# Substitutions in a minibinder against a Marinobacter DUF4178 protein

The target was a DUF4178 domain-containing protein from Marinobacter.

Target sequence: MVLDGKTFQSRLGPKGEPADIDDRLVFRDGLFVSEECERRCGYAPAKYWVRVEGERIQMMAEAPCLNADAVIVWRGTVTGDEIEGTYTWVNKRWYWTFEKEFWFKG

Starting minibinder sequence: NLSREEKERIARERIEDFVRKAREANEIIARMSSIFAVFIEGERLVKEMDARFLELMREIRRLLGLEENQ

The predicted pose of the binder on its target:
């Protein structure tokens, strides 16, 4: 669990727009969490996966909401002490998939 | 009394209207500027679309004679 013990102070915002919030992204015990998304809306720590590509570490996590049918899909790249990527709110219905993509960096 | 073909035409029109509503809802979500607005208002809008979908299905079943629990 190559990112365990790492914490990133990140800025988050809608894709193509300025940052909306500041957040703390935590990797611990094989789990990933966004502290603001957990605190504000119940997106609990979730397992994460990585792929090491030279000096970059790619990560992915799917964090279901405890209080809704939505999932946040996180995809990021860690380079040195920085992380950046996207997270996507996904509310899948069988008649339609509703989604909104955001960015994060820190 | 409507023919089977006319009932099917009306059903298609209702489905097309629903699709337009879903696209509109999707566009509203796409324009939200805060993840927390999406958590609150996006979820509410999806629940509204779920209700519209259920009503659509009831209307289709009634129109095409597929109702089991009218």
């Amino acid at each position: 669990m190559v990112l365990d013990g790492k914490t990133f102070q990140s800025r988050l915002g809608p894709k193509g727009e300025p940052a909306d919030i500041d957040d703390r992204l935590v990797f611990r015990d094989g789990l990933f969490v966004s502290e603001e998304c957990e605190r504000r809306c119940g997106y609990a720590p979730a397992k994460y996966w990585v792929r090491v590509e030279g000096e970059r570490i790619q990560m992915m996590a799917e964090a279901p909401c405890l209080n809704a049918d939505a999932v946040i899909v996180w995809r990021g790249t860690v380079t040195g002490d920085e992380i950046e990527g996207t997270y996507t709110w996904v509310n899948k219905r069988w008649y339609w998939t509703f989604e909104k993509e955001f960015w994060f960096k820190g | 009394n409507l023919s089977r073909e006319e009932k099917e035409r009306i059903a298609r029109e209702r489905i097309e209207d629903f699709v337009r509503k879903a696209r509109e809802a999707n566009e509203i979500i796409a324009r939200m500027s805060s993840i927390f607005a999406v958590f609150i208002e996006g979820e509410r809008l999806v629940k509204e679309m779920d209700a519209r979908f259920l009503e659509l299905m009831r209307e289709i079943r009634r129109l095409l004679g597929l109702e089991e629990n009218q």

All structures and binding effects described here were predicted by computation, and none was measured in an experiment.

## Round 1: F39L+F53M

F39L+F53M, both in the binder's second helix, left predicted affinity about the same as the start. Leu39 kept the phenylalanine's packing against target Cys41, Tyr43, Ile72 and Trp89 but no longer reached Cys37. Met53, like Phe53, lay against target Trp94 and Tyr95. Neither aromatic ring seemed essential, and the start remained the best design so far.

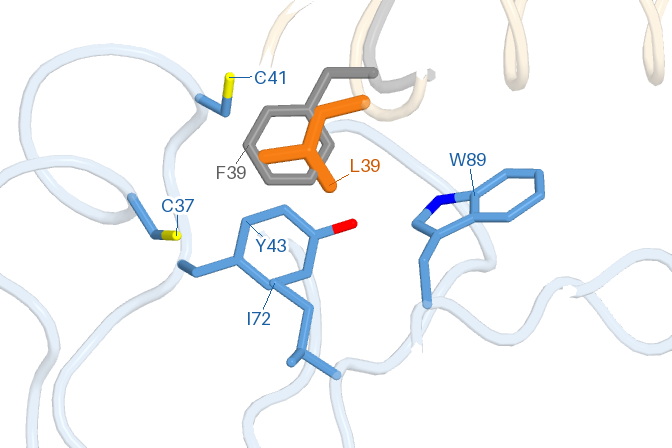
F39L beside target Cys37, Cys41, Tyr43, Ile72 and Trp89, with the old side chain gray, the new one orange and target residues blue. Only one of the repeated predictions is pictured each time, with dashes for its possible hydrogen bonds; the text goes by what most predictions agree on, which may be fewer bonds.

## Round 2: A22F+E43I

A22F+E43I was strongly disfavored by the calculation and was dropped. In the first helix, Ala22 had rested on target Trp96, and Phe22 also reached Phe98, but binder Asn26, Ile29 and Met49 each lost some packing. In the second helix, Ile43 stayed on target Ala68 without the glutamate's hydrogen bond to Asn91. Crowding by the ring, the lost bond or both could have been responsible.

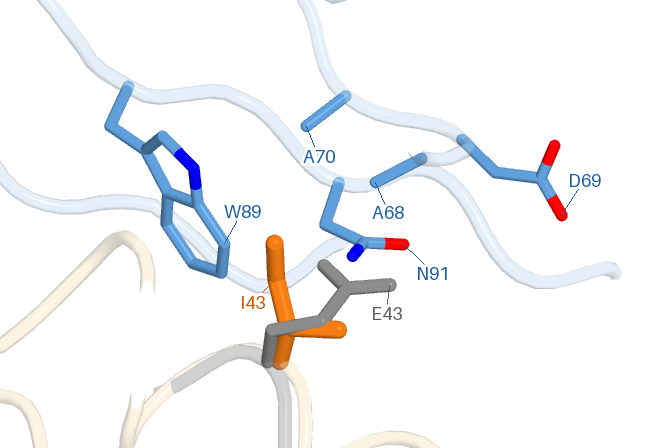
E43I near target Ala68, Asp69 and Asn91.

## Round 3: F18M+F36Y

With F18M+F36Y, predicted affinity hardly moved, so neither was kept. Met18, in the first helix, gave up the phenylalanine's steady contact with target Tyr95. Tyr36, in the second, preserved packing on target Ile21 and Arg40 and added a hydrogen bond to Glu36. A loss and a gain may have cancelled, or both may have mattered little.

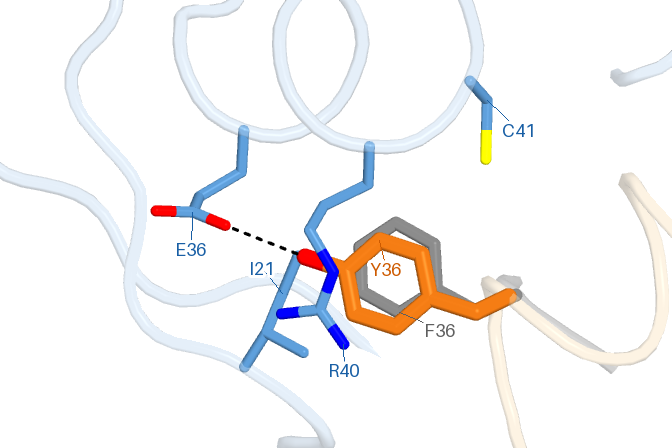
F36Y with target Ile21, Glu36, Arg40 and Cys41.

## Round 4: A22L+I29S

Predicted affinity decreased with A22L+I29S, and this first-helix pair was discarded. Leu22 extended beyond target Trp96 to Tyr95 and Phe98. Ile29 had covered target Trp89 and Phe98, whereas Ser29 only grazed Lys100. A small polar side chain probably covered those rings poorly, although the larger residue at binder position 22 may also have carried a cost.

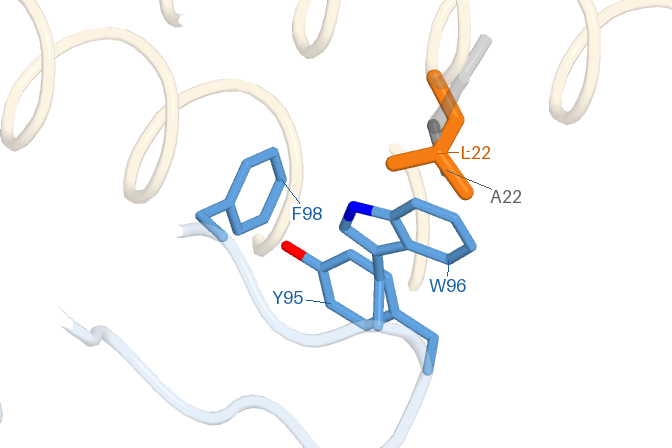
A22L against target Tyr95, Trp96 and Phe98.

## Round 5: M32Y+S34H

M32Y+S34H, in the loop between the binder's helices, made no clear difference to the modelled interaction. Tyr32 stayed at the margin of the interface, as the methionine had. His34 traded the serine's hydrogen bond to target Asp20 for packing on Ile21. The loop appeared tolerant, and the starting design was retained.

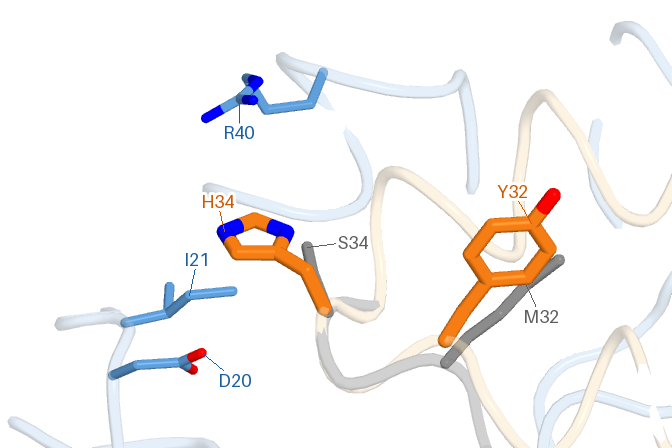
M32Y+S34H with target Asp20, Ile21 and Arg40.

## Round 6: F18Y+A22G

The modelled interaction got much weaker with F18Y+A22G, which was rejected. Tyr18 and Gly22 only brushed target Tyr95 and Trp96, respectively, where their predecessors had packed. Binder Val46, Met49 and Asp50 also lost contacts with target Arg93 or Tyr95. Glycine removes a methyl group and tends to destabilize helices, which might have loosened this region, but the tyrosine's share was not isolated.

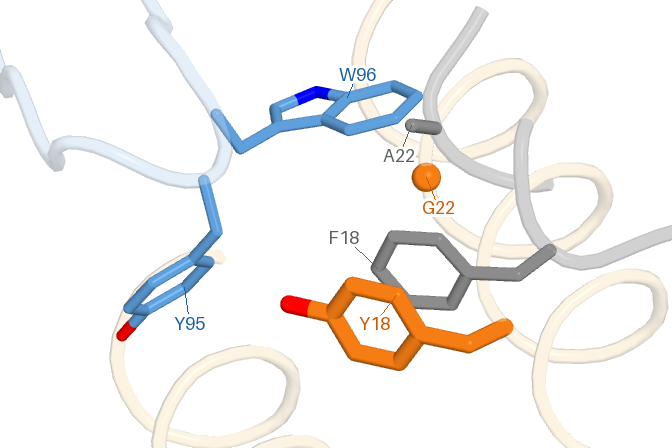
F18Y+A22G beside target Tyr95 and Trp96.

## Round 7: S34Q+V46R

S34Q+V46R gave lower predicted affinity and was set aside. Gln34 lost the hydrogen bond to target Asp20, a loss tolerated in round 5. Arg46, in the second helix, packed on target Asn91, Arg93 and Phe98 as valine had, but brought a positive charge close to Arg93. Repulsion between the arginines was therefore the more plausible cause.

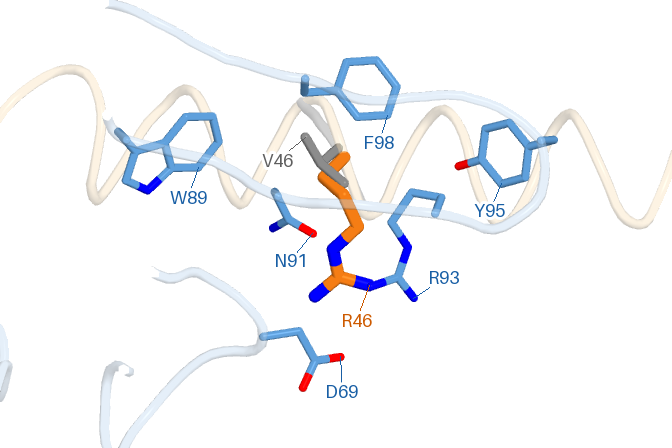
V46R among target Asn91, Arg93, Tyr95 and Phe98.

## Round 8: E43Q

E43Q was neither favored nor disfavored by the calculation, and Glu43 stayed. The neutral glutamine still packed on target Ala68 but made no hydrogen bond to Asn91. That bond apparently offered little net benefit, which suggested that its loss alone did not explain round 2.

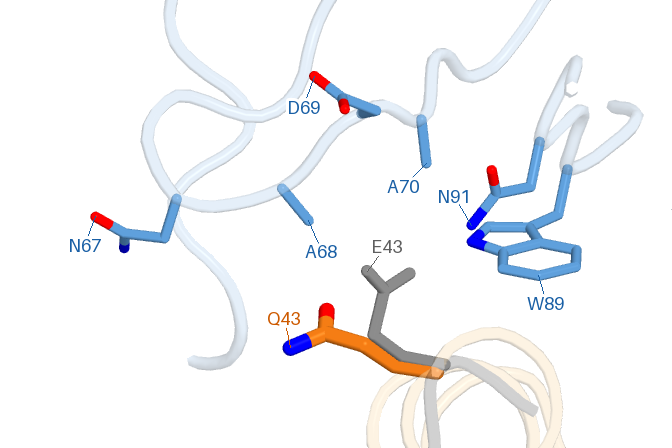
E43Q next to target Ala68, Asp69 and Asn91.

## Round 9: F39Q

F39Q increased predicted affinity, and this variant became the best design so far. Gln39 gave up the ring's contacts with target Cys37 and Ile72, kept packing on Cys41 and Tyr43, and formed hydrogen bonds to Tyr43 and Trp89. Binder Ile35 gained packing on target Ile72 and Trp89, and binder Asn26 bonded to the backbone of target Glu99.

Tyrosine and tryptophan carry polar groups as well as nonpolar faces. An amide can pair with those groups, which probably explained why glutamine helped where leucine had not.

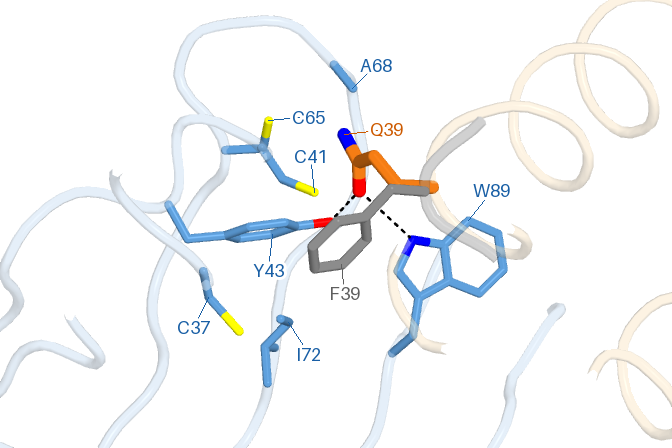
F39Q surrounded by target Cys37, Cys41, Tyr43, Ile72 and Trp89.

## Round 10: R23N

Adding R23N to the F39Q design left predicted affinity essentially unchanged, so it was not carried forward. In the first helix, Asn23 lay on target Trp96 as arginine had. Binder Val19 and Ala25 gained packing on target Trp96 and Phe98, respectively, perhaps offsetting the contacts that binder Asn26 lost with target Phe98 and Glu99.

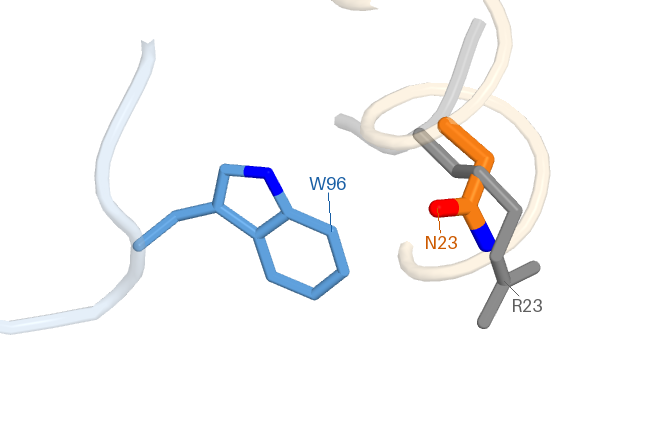
R23N against target Trp96.

## Round 11: V38Y+D50V

The calculation heavily disfavored V38Y+D50V, and the F39Q design stood. In the second helix, Val38 had packed on target Trp89 and Lys100, while Asp50 had formed a salt bridge with target Arg93 and hydrogen bonds to Tyr95. The variant could not be placed reliably on the target, so its contacts were unknown. Added bulk at position 38 and lost charge at position 50 were both possible causes.

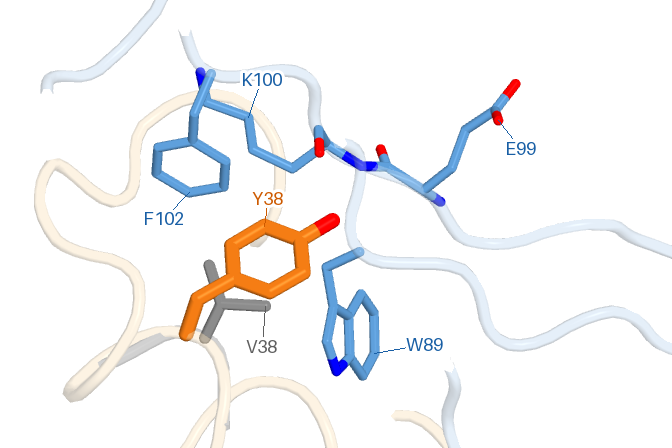
V38Y with target Trp89, Glu99, Lys100 and Phe102.

## Round 12: V38Y

V38Y alone made predicted affinity much lower and was also rejected. Tyr38 kept the valine's contacts with target Trp89 and Lys100 and added Phe102, so the contacts did not explain the decline. The large ring may have fitted only with strain. Since this substitution sufficed for a large loss, the effect of D50V in round 11 remained unresolved.

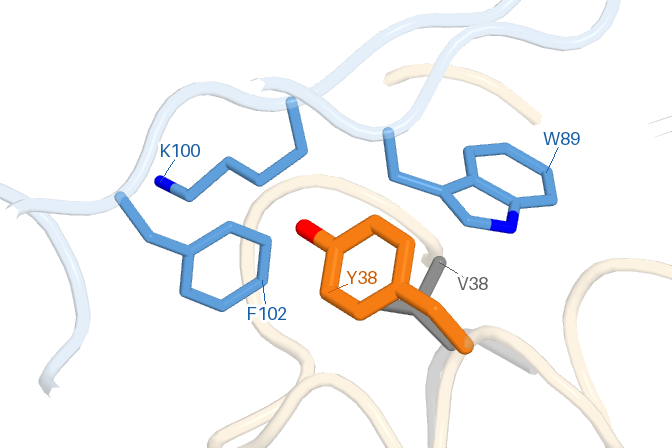
V38Y beside target Trp89, Lys100 and Phe102.

## Round 13: A30N+I35F

With A30N+I35F the modelled interaction got stronger, and both joined F39Q in the best design so far. Asn30, in the first helix, kept the alanine's backbone hydrogen bond to target Lys100, packed on that residue and bonded to the backbone of Glu99. Phe35, in the second helix, retained the isoleucine's contacts with target Ile72, Tyr87, Trp89 and Phe102 and also reached Tyr43. Binder Asn26 gained a hydrogen bond to target Trp96. Better filling of the aromatic pocket and the added polar contacts could each have contributed.

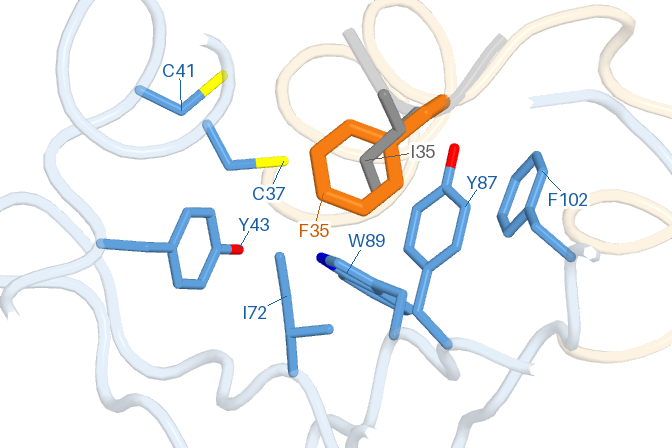
I35F among target Tyr43, Ile72, Tyr87, Trp89 and Phe102.

## Round 14: N30Q+V38A

N30Q+V38A decreased predicted affinity relative to the round 13 design and was not kept. Gln30 preserved the hydrogen bonds to target Glu99 and Lys100 but lost the packing on Lys100. Ala38 fell short of target Trp89, and binder Gln39 now packed on that tryptophan instead of hydrogen bonding to it. Valine may have suited this space better than either alanine or tyrosine, though the longer amide at position 30 could also have hurt.

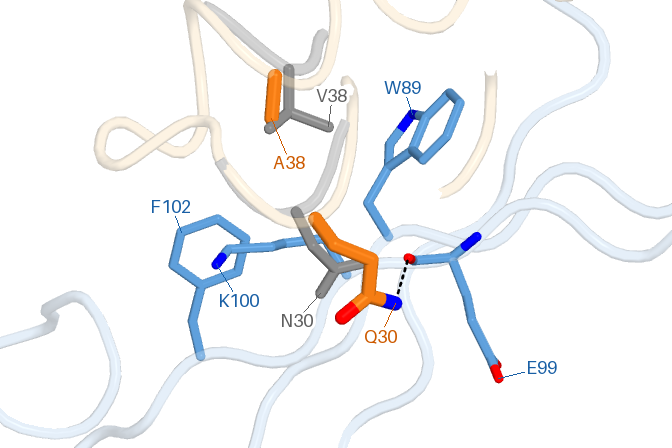
N30Q+V38A with target Trp89, Glu99, Lys100 and Phe102.

## Round 15: F18Y+M49N

Predicted affinity was far lower for F18Y+M49N, so the round 13 design stayed. Tyr18 still packed on target Tyr95. In the second helix, Met49 had spanned target Tyr95 and Phe98, but the shorter, polar Asn49 reached only Phe98. Reduced nonpolar cover was a reasonable explanation, although F18Y had also been present in the large decline of round 6 and could not be cleared.

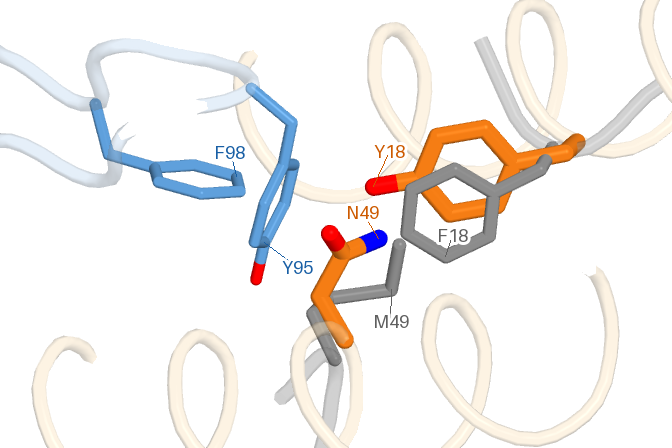
F18Y+M49N near target Tyr95 and Phe98.

## Round 16: Q39V+F53Y

Q39V+F53Y made the modelled interaction much weaker and was discarded. Val39 touched only target Cys41, without the glutamine's hydrogen bonds to Tyr43 and Trp89, and binder Phe35 lost its contact with target Tyr43. Tyr53 packed on target Tyr95 just as phenylalanine had. The contacts pointed toward the short, nonpolar valine, though neither substitution was tested alone.

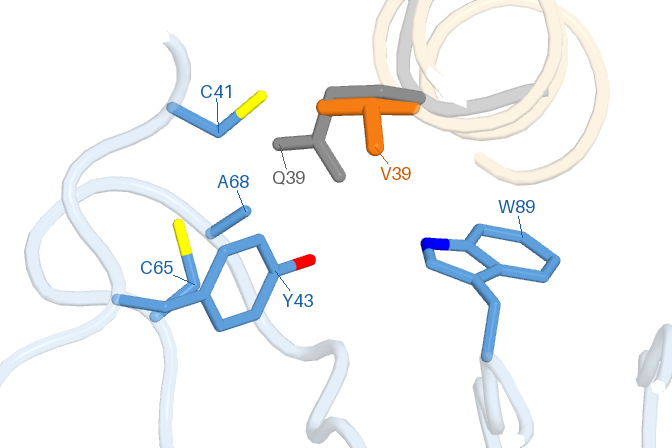
Q39V beside target Cys41, Tyr43 and Trp89.

## The final design

The best design overall came from round 13 and carried A30N+I35F+F39Q. Its predicted affinity was much higher than that of the start, and its interface was modelled with confidence.

Final sequence: NLSREEKERIARERIEDFVRKAREANEIINRMSSFFAVQIEGERLVKEMDARFLELMREIRRLLGLEENQ

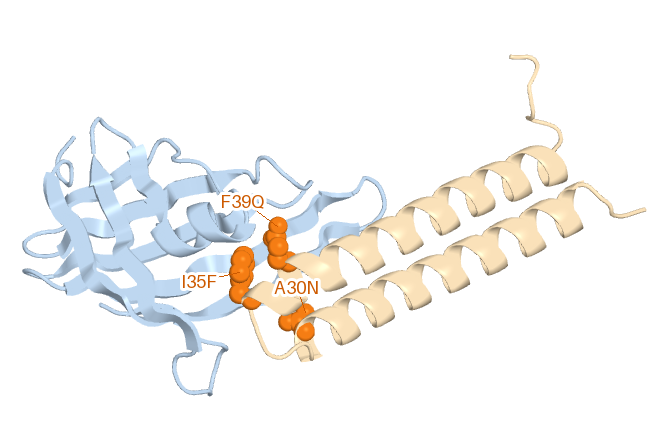
The final complex, with the target pale blue, the binder pale orange and the side chains of A30N+I35F+F39Q as orange spheres.

## What the target wants from a binder

The predictions favored a binder that covered the target's aromatic residues and paired with nearby polar groups. Around target Tyr43 and Trp89, the clearest preference was for a hydrogen-bonding glutamine at binder position 39. Phenylalanine at position 35, in the adjoining aromatic pocket, and asparagine at position 30, against the backbone of target Glu99, were favored as a pair. Binder Ile29 and Val38 supplied moderately sized nonpolar cover for target Trp89.

Along the target stretch from Arg93 to Phe98, the favored binder kept a small Ala22, nonpolar Phe18, Val46 and Met49, a hydrogen-bonding Asn26, and Asp50 paired with target Arg93. None of these was varied alone. Binder positions 23, 32, 34, 36, 43 and 53 each accepted an alternative with little predicted effect.

The clearest thing to avoid was a bulky tyrosine at binder position 38. On the less certain evidence of paired substitutions, the predictions also disfavored glycine or large residues at 22, small polar residues at 29 or 49, tyrosine at 18, alanine at 38, valine at 39, and a positive charge at 46 beside target Arg93.